# Side-chain replacements in a minibinder against an ATP-binding protein

The target is an ATP-binding protein, and the sequence shown may be one domain of it.

Target sequence: MSGNNVNSIELRLPSRLGFEKIAMSTASSVAKLMGFAPDRVEDLKTAVAEACINAMEHGNKLDESLIVGVILSMDETSLEVKVLDTGTGPPSGVHAPDMDKKMHGEEASRGMGMFLIQSLVDEAEWVSAPLTGSYARLVIRLRKTED

Starting binder sequence: SQKEKFKAAGMLLQNRIYNAKEMFREIDESPDLSEEEKEEKRKQVEELLQVTLELFLDYLEFKEEREEAEEQ

In silico complex, binder last:
Amino acid sequence: MSGNNVNSIELRLPSRLGFEKIAMSTASSVAKLMGFAPDRVEDLKTAVAEACINAMEHGNKLDESLIVGVILSMDETSLEVKVLDTGTGPPSGVHAPDMDKKMHGEEASRGMGMFLIQSLVDEAEWVSAPLTGSYARLVIRLRKTED
Amino acid sequence: SQKEKFKAAGMLLQNRIYNAKEMFREIDESPDLSEEEKEEKRKQVEELLQVTLELFLDYLEFKEEREEAEEQ
Repeated sequence: MSGNNVNSIELRLPSRLGFEKIAMSTASSVAKLMGFAPDRVEDLKTAVAEACINAMEHGNKLDESLIVGVILSMDETSLEVKVLDTGTGPPSGVHAPDMDKKMHGEEASRGMGMFLIQSLVDEAEWVSAPLTGSYARLVIRLRKTED
Repeated sequence: SQKEKFKAAGMLLQNRIYNAKEMFREIDESPDLSEEEKEEKRKQVEELLQVTLELFLDYLEFKEEREEAEEQ
């Protein structure tokens, strides 16, 4: 629940193709500030773009009257990006559930975008929640184990 | 690996082209849409293909710029 999370950035984007570039730029800036290498930043940008496009296409059915929510959460070693396809920012108090079972259902039906995102970030999850709709959760981490 | 990332991006593009063909057919064959509504929906499918292509091309351009920088 991020009702008062000072290490969080929340975007409410029109569900219109092209606006994913705003999310990409925001994620790029945050990742650069945190010290991620250029390859990691570009991979994250691509994953965020695909997640946003997927939210617009599949979640919102290209209905431009809806919103795509994007929430970036950061700590000392990780950057998490959630992309929500209901156009509503996350409700206060709602935690992302453990999505292993839900990902299996969506993964079976989704196809190539999921493979791309998984190859670009350290963690990728797809969740359907009754109160918030579907979202994608992407995580990159600094200083992966070197030993 | 970078090769796997390029393959995944290419497969995404191919998948969206295939799905776009089906979407165009469904729009054209819809009995409930006016011609104006069909044109608006076709435009959205074209935009989906455009942003997908731009994403793939931008990723390839980054790779080229990285290779040039590493050679300097």

All structures and effects on binding described here are computed predictions, not laboratory measurements.

## A to N at position 8, E to R at 47, L to Y at 55 and F to N at 62

If these four replacements were made in the starting binder, binding would probably be compromised. In the binder's first helix, N8 keeps alanine's contacts with target F115 and L116, but sets a polar amide against them. In the second helix, R47 turns a like-charge encounter with target E64 into a salt bridge. Y55 leaves target T46 and E50, reaches K21, M24 and I53, and hydrogen bonds to E20. N62 gains a hydrogen bond to target E42 but loses the ring's contacts with P38 and D39.

The new polar bonds apparently fail to offset the costs, though no single replacement can be blamed. The starting design is retained.

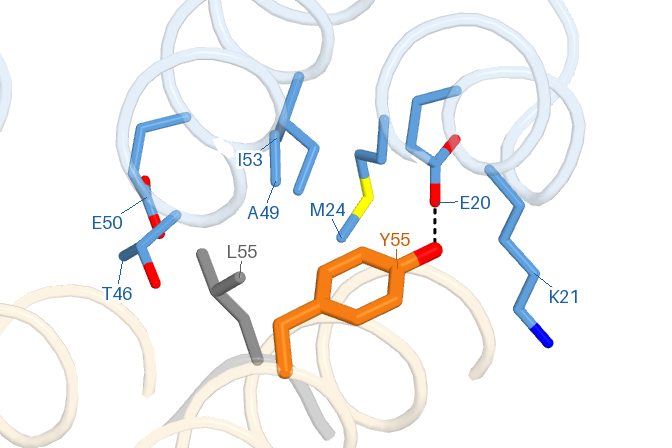
L to Y at binder position 55 is shown among target E20, K21, M24, T46, A49, E50 and I53, with the old side chain gray, the new one orange and target residues blue. These views use one predicted model apiece and draw its polar contacts as dashes; only those that persist from model to model count as bonds in the text.

## Y to H at position 59

With Y to H at position 59, predicted binding is weaker than for the best design so far. In the second helix, Y59 hydrogen bonds to target D43 and rests against T46 and L120. Histidine still touches D43, but bonds to T46 instead and no longer reaches L120. The smaller ring seems unable to serve both the acidic and the hydrophobic neighbor, and tyrosine stays.

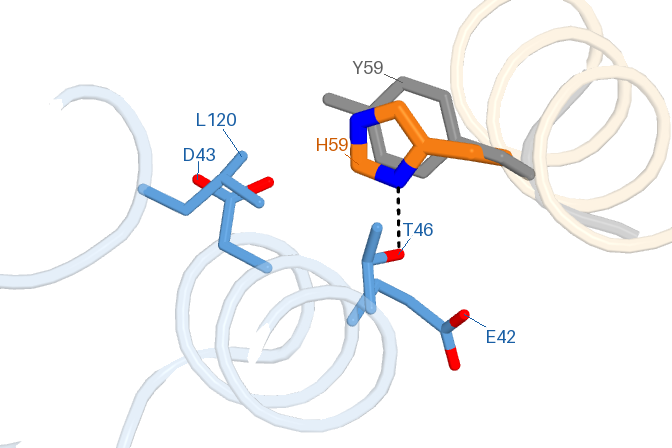
Y to H at binder position 59 is shown with target E42, D43, T46 and L120.

## A to W at position 8, Q to V at 44, L to W at 55 and F to R at 62

Predicted affinity following these four replacements falls sharply relative to the best design so far. The variant cannot be placed reliably on the target, so its contacts are unknown. Two bulky tryptophans may crowd sites that held smaller residues, and valine cannot make the side-chain hydrogen bond from binder Q44 to the backbone of target L62. These remain possibilities, and all four replacements are discarded.

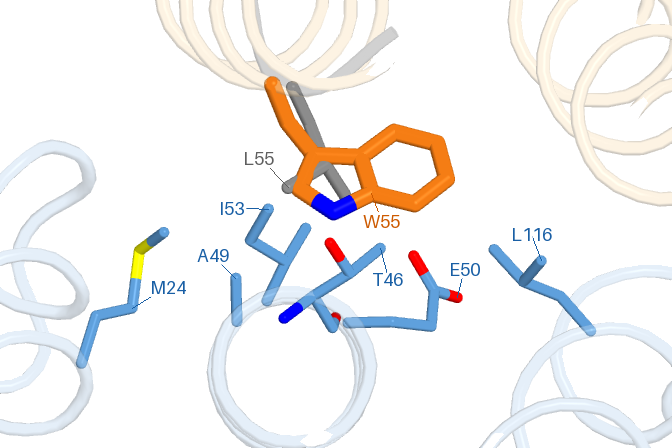
L to W at binder position 55, laid onto the earlier design's pose, is shown with target M24, T46, A49, E50, I53 and L116.

## F to A at position 62

If F to A were made at position 62, binding would probably be largely untouched. Late in the second helix, F62 lies against target P38, D39 and E42, while alanine reaches only E42. Elsewhere, binder N19 gains contact with target G105, including a hydrogen bond to its backbone. Either the ring contributes little on this acidic patch or the distant gain compensates. The replacement is not adopted.

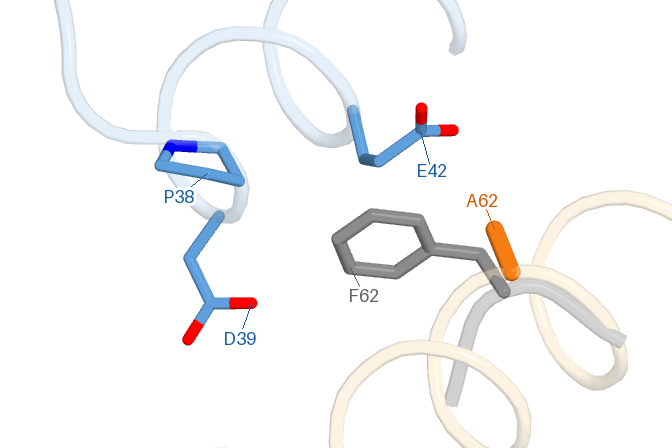
F to A at binder position 62 is shown with target P38, D39 and E42.

## L to I at position 12

With L to I at position 12, modelled binding is about the same as for the best design so far. This first-helix residue keeps its contacts with target E50 and M112 and adds L116. Binder R16 also gains a hydrogen bond to target N54, and binder M23 meets target E57. The site appears to accept either hydrophobic isomer, and the added contacts bring no clear benefit. Leucine remains.

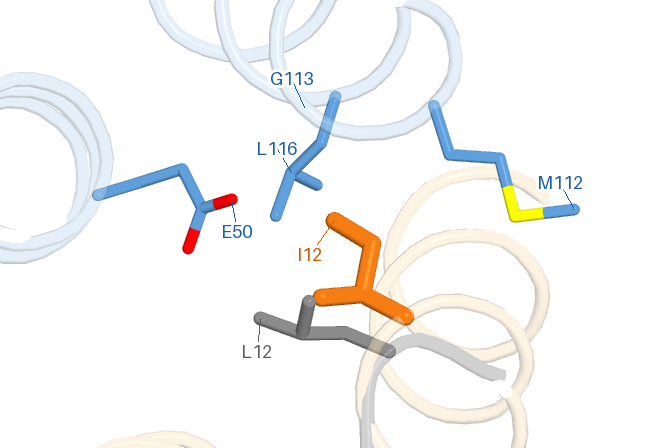
L to I at binder position 12 is shown with target E50, M112, G113 and L116.

## N to E at position 19

Computed affinity following N to E at position 19 increases over that of the best design so far. Asparagine at this first-helix position has no consistent partner on the target, whereas glutamate hydrogen bonds to target S109. It also approaches the like-charged target E57, but the new bond plausibly outweighs that repulsion. Glutamate's greater tendency to form helices may help too. E19 is carried forward.

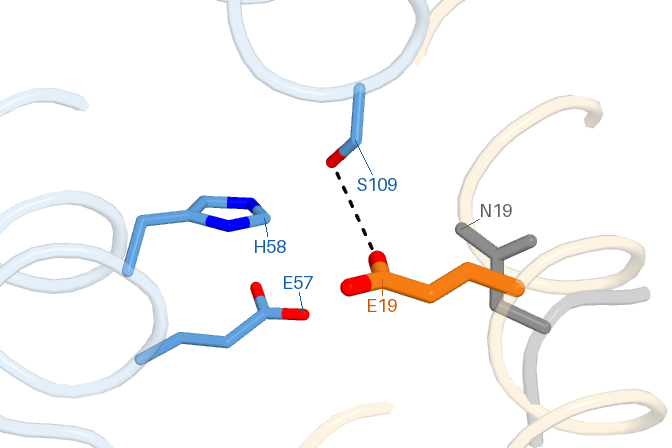
N to E at binder position 19 is shown with target E57, H58 and S109.

## A to D at position 8

If A to D were made at position 8, binding would probably suffer. Alanine contacts target F115 and L116, but aspartate retains only L116, and binder L12 loses its contact with target M112. A carboxylate beside nonpolar side chains gives up water without gaining a partner, which likely explains the cost. The variant is set aside.

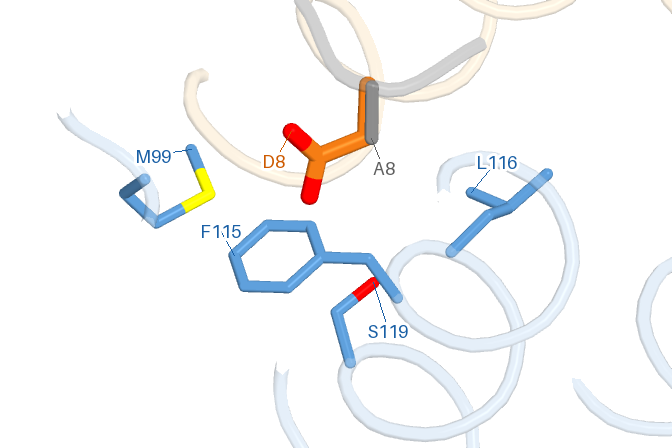
A to D at binder position 8 is shown with target M99, F115, L116 and S119.

## L to F at position 55

With L to F at position 55, binding is expected to be weaker than for the best design so far. Both side chains contact target T46 and A49, so the ring finds no additional partner. Other contacts shift: binder L12 trades target M112 for L116, binder K5 loses target S119, and binder Y59 settles against target D43. The rigid ring may disturb how the helices sit, an inference consistent with the poor predictions for the earlier variants containing Y55 or W55. Leucine is kept.

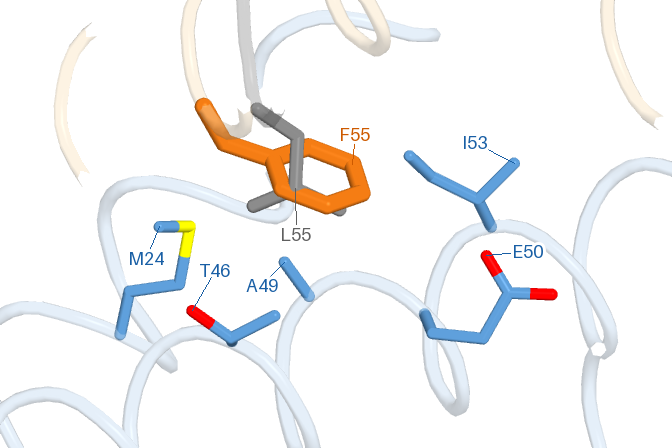
L to F at binder position 55 is shown with target M24, T46, A49, E50 and I53.

## K to V at position 5

Predicted affinity following K to V at position 5 rises above that of the best design so far. Near the start of the first helix, lysine forms a salt bridge with target D43 and touches S119 and L120. Valine gives up the bridge and keeps the other two contacts. An exposed salt bridge often contributes little, and a compact hydrophobic group may suit target L120 better than a flexible, charged one. V5 joins E19 in the best design so far.

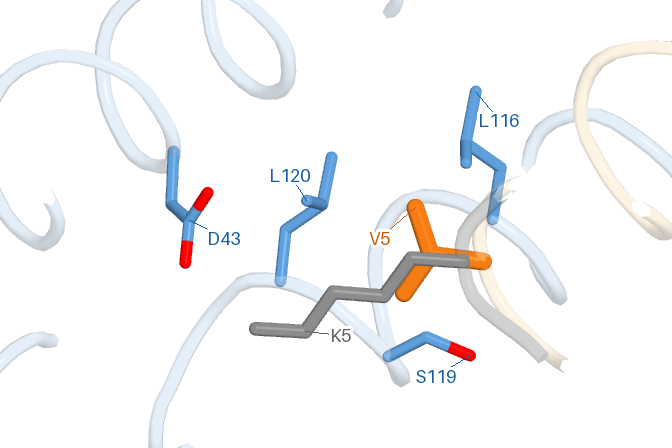
K to V at binder position 5 is shown with target D43, L116, S119 and L120.

## A to L at position 8, N to M at 15, E to A at 47 and V to T at 51

If these four replacements were made together, binding would probably be improved. In the current model, binder A8 touches only target L116, while L8 also covers M112 and F115. Binder N15 touches only target M112, while M15 adds M99, M103 and A108. Flexible, nonpolar methionine is a natural match for this methionine-rich surface.

In the second helix, A47 keeps the contact with target L17 while removing a negative charge. T51 gives up L17, retains target I53 and hydrogen bonds to target E20. Binder R16 also gains a hydrogen bond to target N54. Wider hydrophobic coverage is a plausible explanation, but the credit belongs to the set, and all four are carried forward.

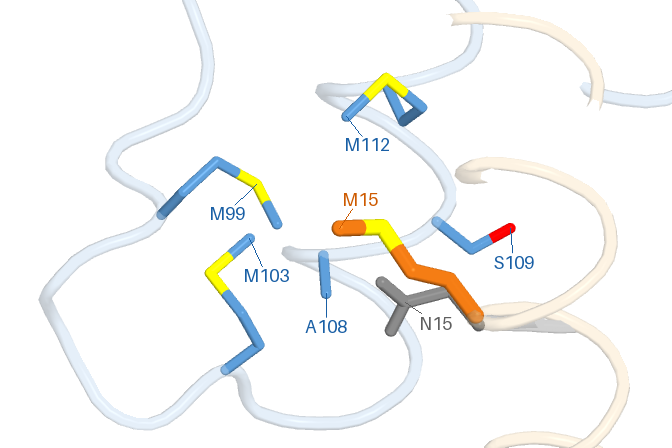
N to M at binder position 15 is shown with target M99, M103, A108, S109 and M112.

## Y to H at position 59 in the updated binder

With Y to H at position 59 in this background, predicted binding is far weaker than for the best design so far. Tyrosine contacts target E42, D43, T46 and L120 and hydrogen bonds to D43. Histidine offers only a hydrogen bond to T46.

The effects spread: binder R16 loses its bond to target N54, and binder Q44 leaves target L62 for the target's own R16, which also pairs with binder E40. Both histidine variants suggest that tyrosine helps seat the second helix, and Y59 is retained.

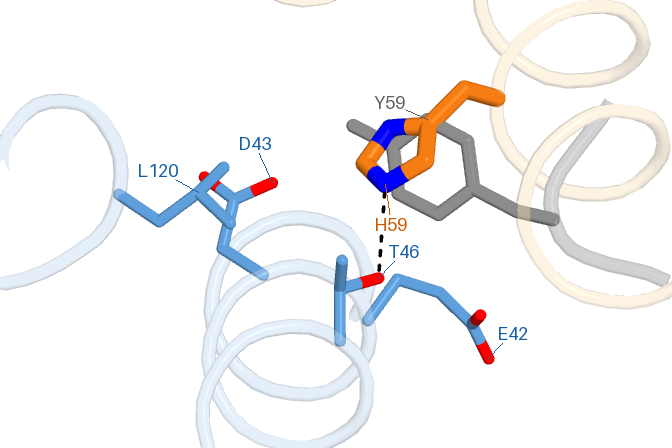
Y to H at binder position 59 is shown in the updated design with target E42, D43, T46 and L120.

## F to L at position 24

Modelled affinity following F to L at position 24 drops steeply from that of the best design so far. Neither side chain at this first-helix position makes lasting contact with the target, so direct interactions do not explain the result. Yet binder L12 loses target G113, binder R16 loses its bond to target N54, and the backbone bond made by binder Q44 moves from target L62 to L17. Phenylalanine may support the binder's own fold, and it stays.

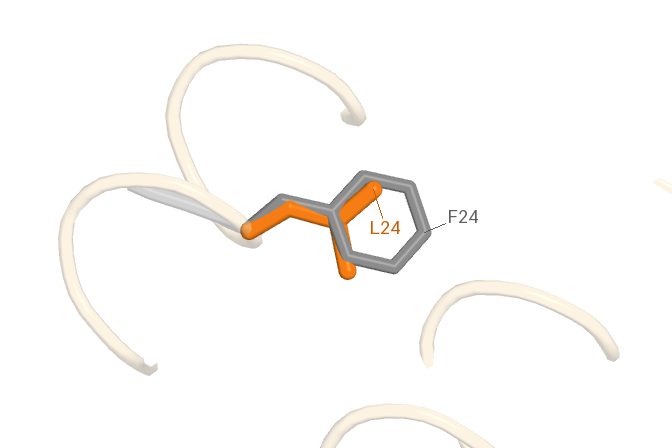
F to L at binder position 24 is shown with the old binder laid onto the new pose and no target residue close enough to draw.

## R to Y at position 16, E to Y at 19, F to W at 56 and Y to F at 59

If these four replacements were made, binding would probably be severely compromised. No dependable bound arrangement emerges. Beforehand, binder R16 pairs with target E50 and hydrogen bonds to N54 and S109, binder E19 also bonds to S109, and binder F56 rests on target L116. The variant removes both charges, enlarges the ring at 56 and deletes the hydroxyl through which binder Y59 bonds to target D43. Any of these could matter, and none is kept.

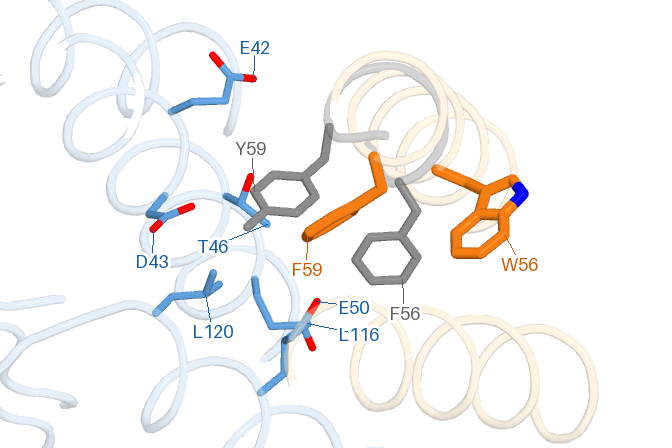
F to W at binder position 56 and Y to F at 59, laid onto the earlier design's pose, are shown with target E42, D43, T46, E50, L116 and L120.

## L to M at position 8

With L to M at position 8, predicted binding roughly matches that of the best design so far. Methionine covers the same target residues, M112, F115 and L116, although binder V5 loses touch with target L120. Considered alongside the aspartate variant, this suggests that nonpolar character matters more here than exact shape. L8 stays in place.

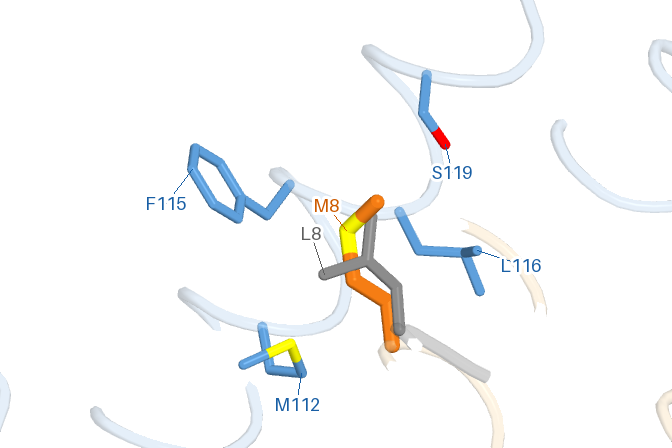
L to M at binder position 8 is shown with target M112, F115, L116 and S119.

## R to K at position 16

Computed affinity following R to K at position 16 decreases greatly, with the best design so far as reference. Arginine's branched guanidinium group engages target E50, N54 and S109. Lysine abandons all three for a salt bridge with target E57, and binder T51 loses its hydrogen bond to target E20. Positive charge alone appears insufficient, probably because lysine lacks arginine's reach and spread of hydrogen-bond donors. Arginine is retained.

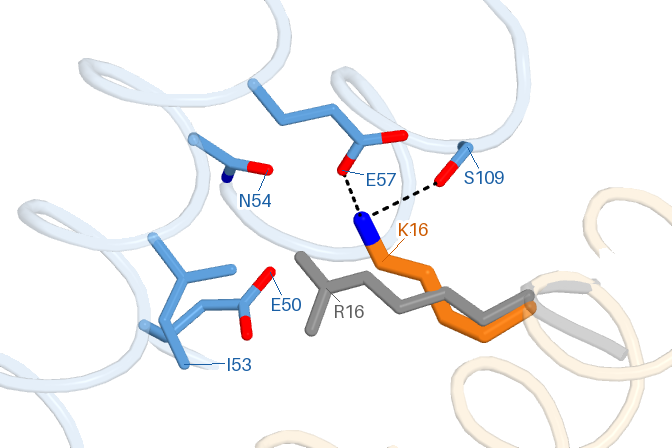
R to K at binder position 16 is shown with target E50, I53, N54, E57 and S109.

## L to Q at position 13

If L to Q were made at position 13, binding would probably be much weaker. Neither residue at this first-helix position consistently touches the target. Nevertheless, binder V5 loses target L120, binder L12 loses target E50, and binder R16 loses its bond to target N54. New contacts from binder T52 and L55 to target I53 and E50, respectively, apparently do not compensate. The cause seems indirect, perhaps a polar group loosening the packing between the binder's helices. The replacement is dropped.

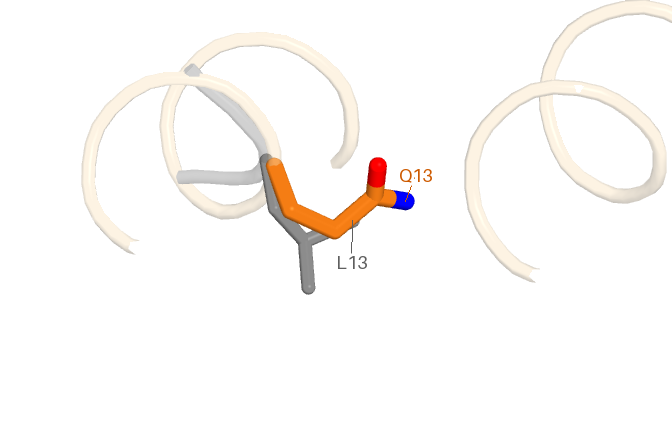
L to Q at binder position 13 is shown with no target residue close enough to draw.

## M to K at position 23, Q to M at 44, E to W at 54 and L to S at 55

With these four replacements, binding is predicted to be far weaker than for the best design so far. The bound position is too uncertain to assign new contacts. Binder M23 only grazes target E57 and L62, but the other three have clearer roles. Methionine cannot reproduce the hydrogen bond from binder Q44 to the target L62 backbone, and tryptophan cannot form the salt bridge from binder E54 to target K21. Serine offers little of the nonpolar surface that binder L55 presents to target T46 and A49. Their separate costs are unknown, and the set is discarded.

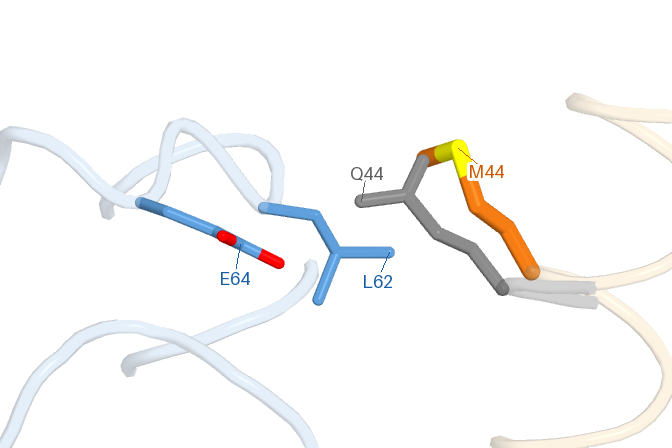
Q to M at binder position 44 is shown with target L62 and E64.

## The resulting design

The best design overall carries K to V at position 5, A to L at 8, N to M at 15, N to E at 19, E to A at 47 and V to T at 51. It is predicted to bind far better than the starting design, with a confidently modelled interface.

Final binder sequence: SQKEVFKLAGMLLQMRIYEAKEMFREIDESPDLSEEEKEEKRKQVEALLQTTLELFLDYLEFKEEREEAEEQ

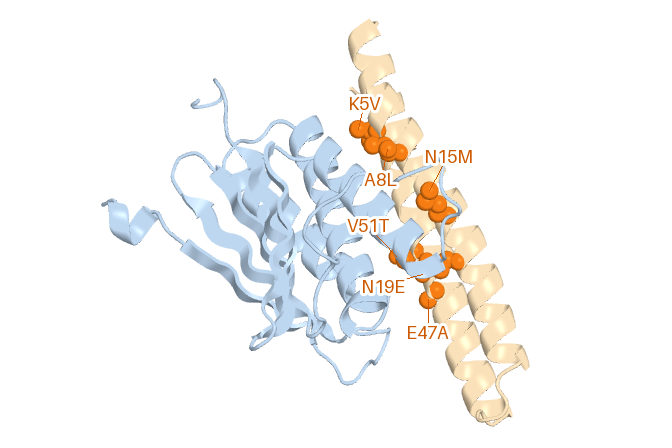
The whole final complex is shown with the target pale blue, the binder pale orange and side chains that differ from the start as orange spheres.

## What the target asks of a binder

Along the binder's first helix, the predictions favor nonpolar side chains: valine at 5 against target S119 and L120, leucine or methionine at 8 against M112, F115 and L116, and leucine or isoleucine at 12 beside M112. Methionine at 15 fits the patch around target M99 and M103, though it is supported only as part of a set, as are binder A47 and T51.

The favored polar contacts are specific: arginine at 16 for target E50, N54 and S109, glutamate at 19 for S109, and tyrosine at 59 for D43 and nearby L120. The second helix also prefers leucine at 55, against target T46 and A49. Binder Q44 and E54 bond to target L62 and K21 and are sensible to preserve, although neither is tested alone. Position 62 appears to tolerate losing its ring.

The predictions argue against aspartate at 8, lysine at 16, an aromatic ring at 55 and histidine at 59. They also favor keeping binder L13 and F24, which seem to support the interface without being part of it.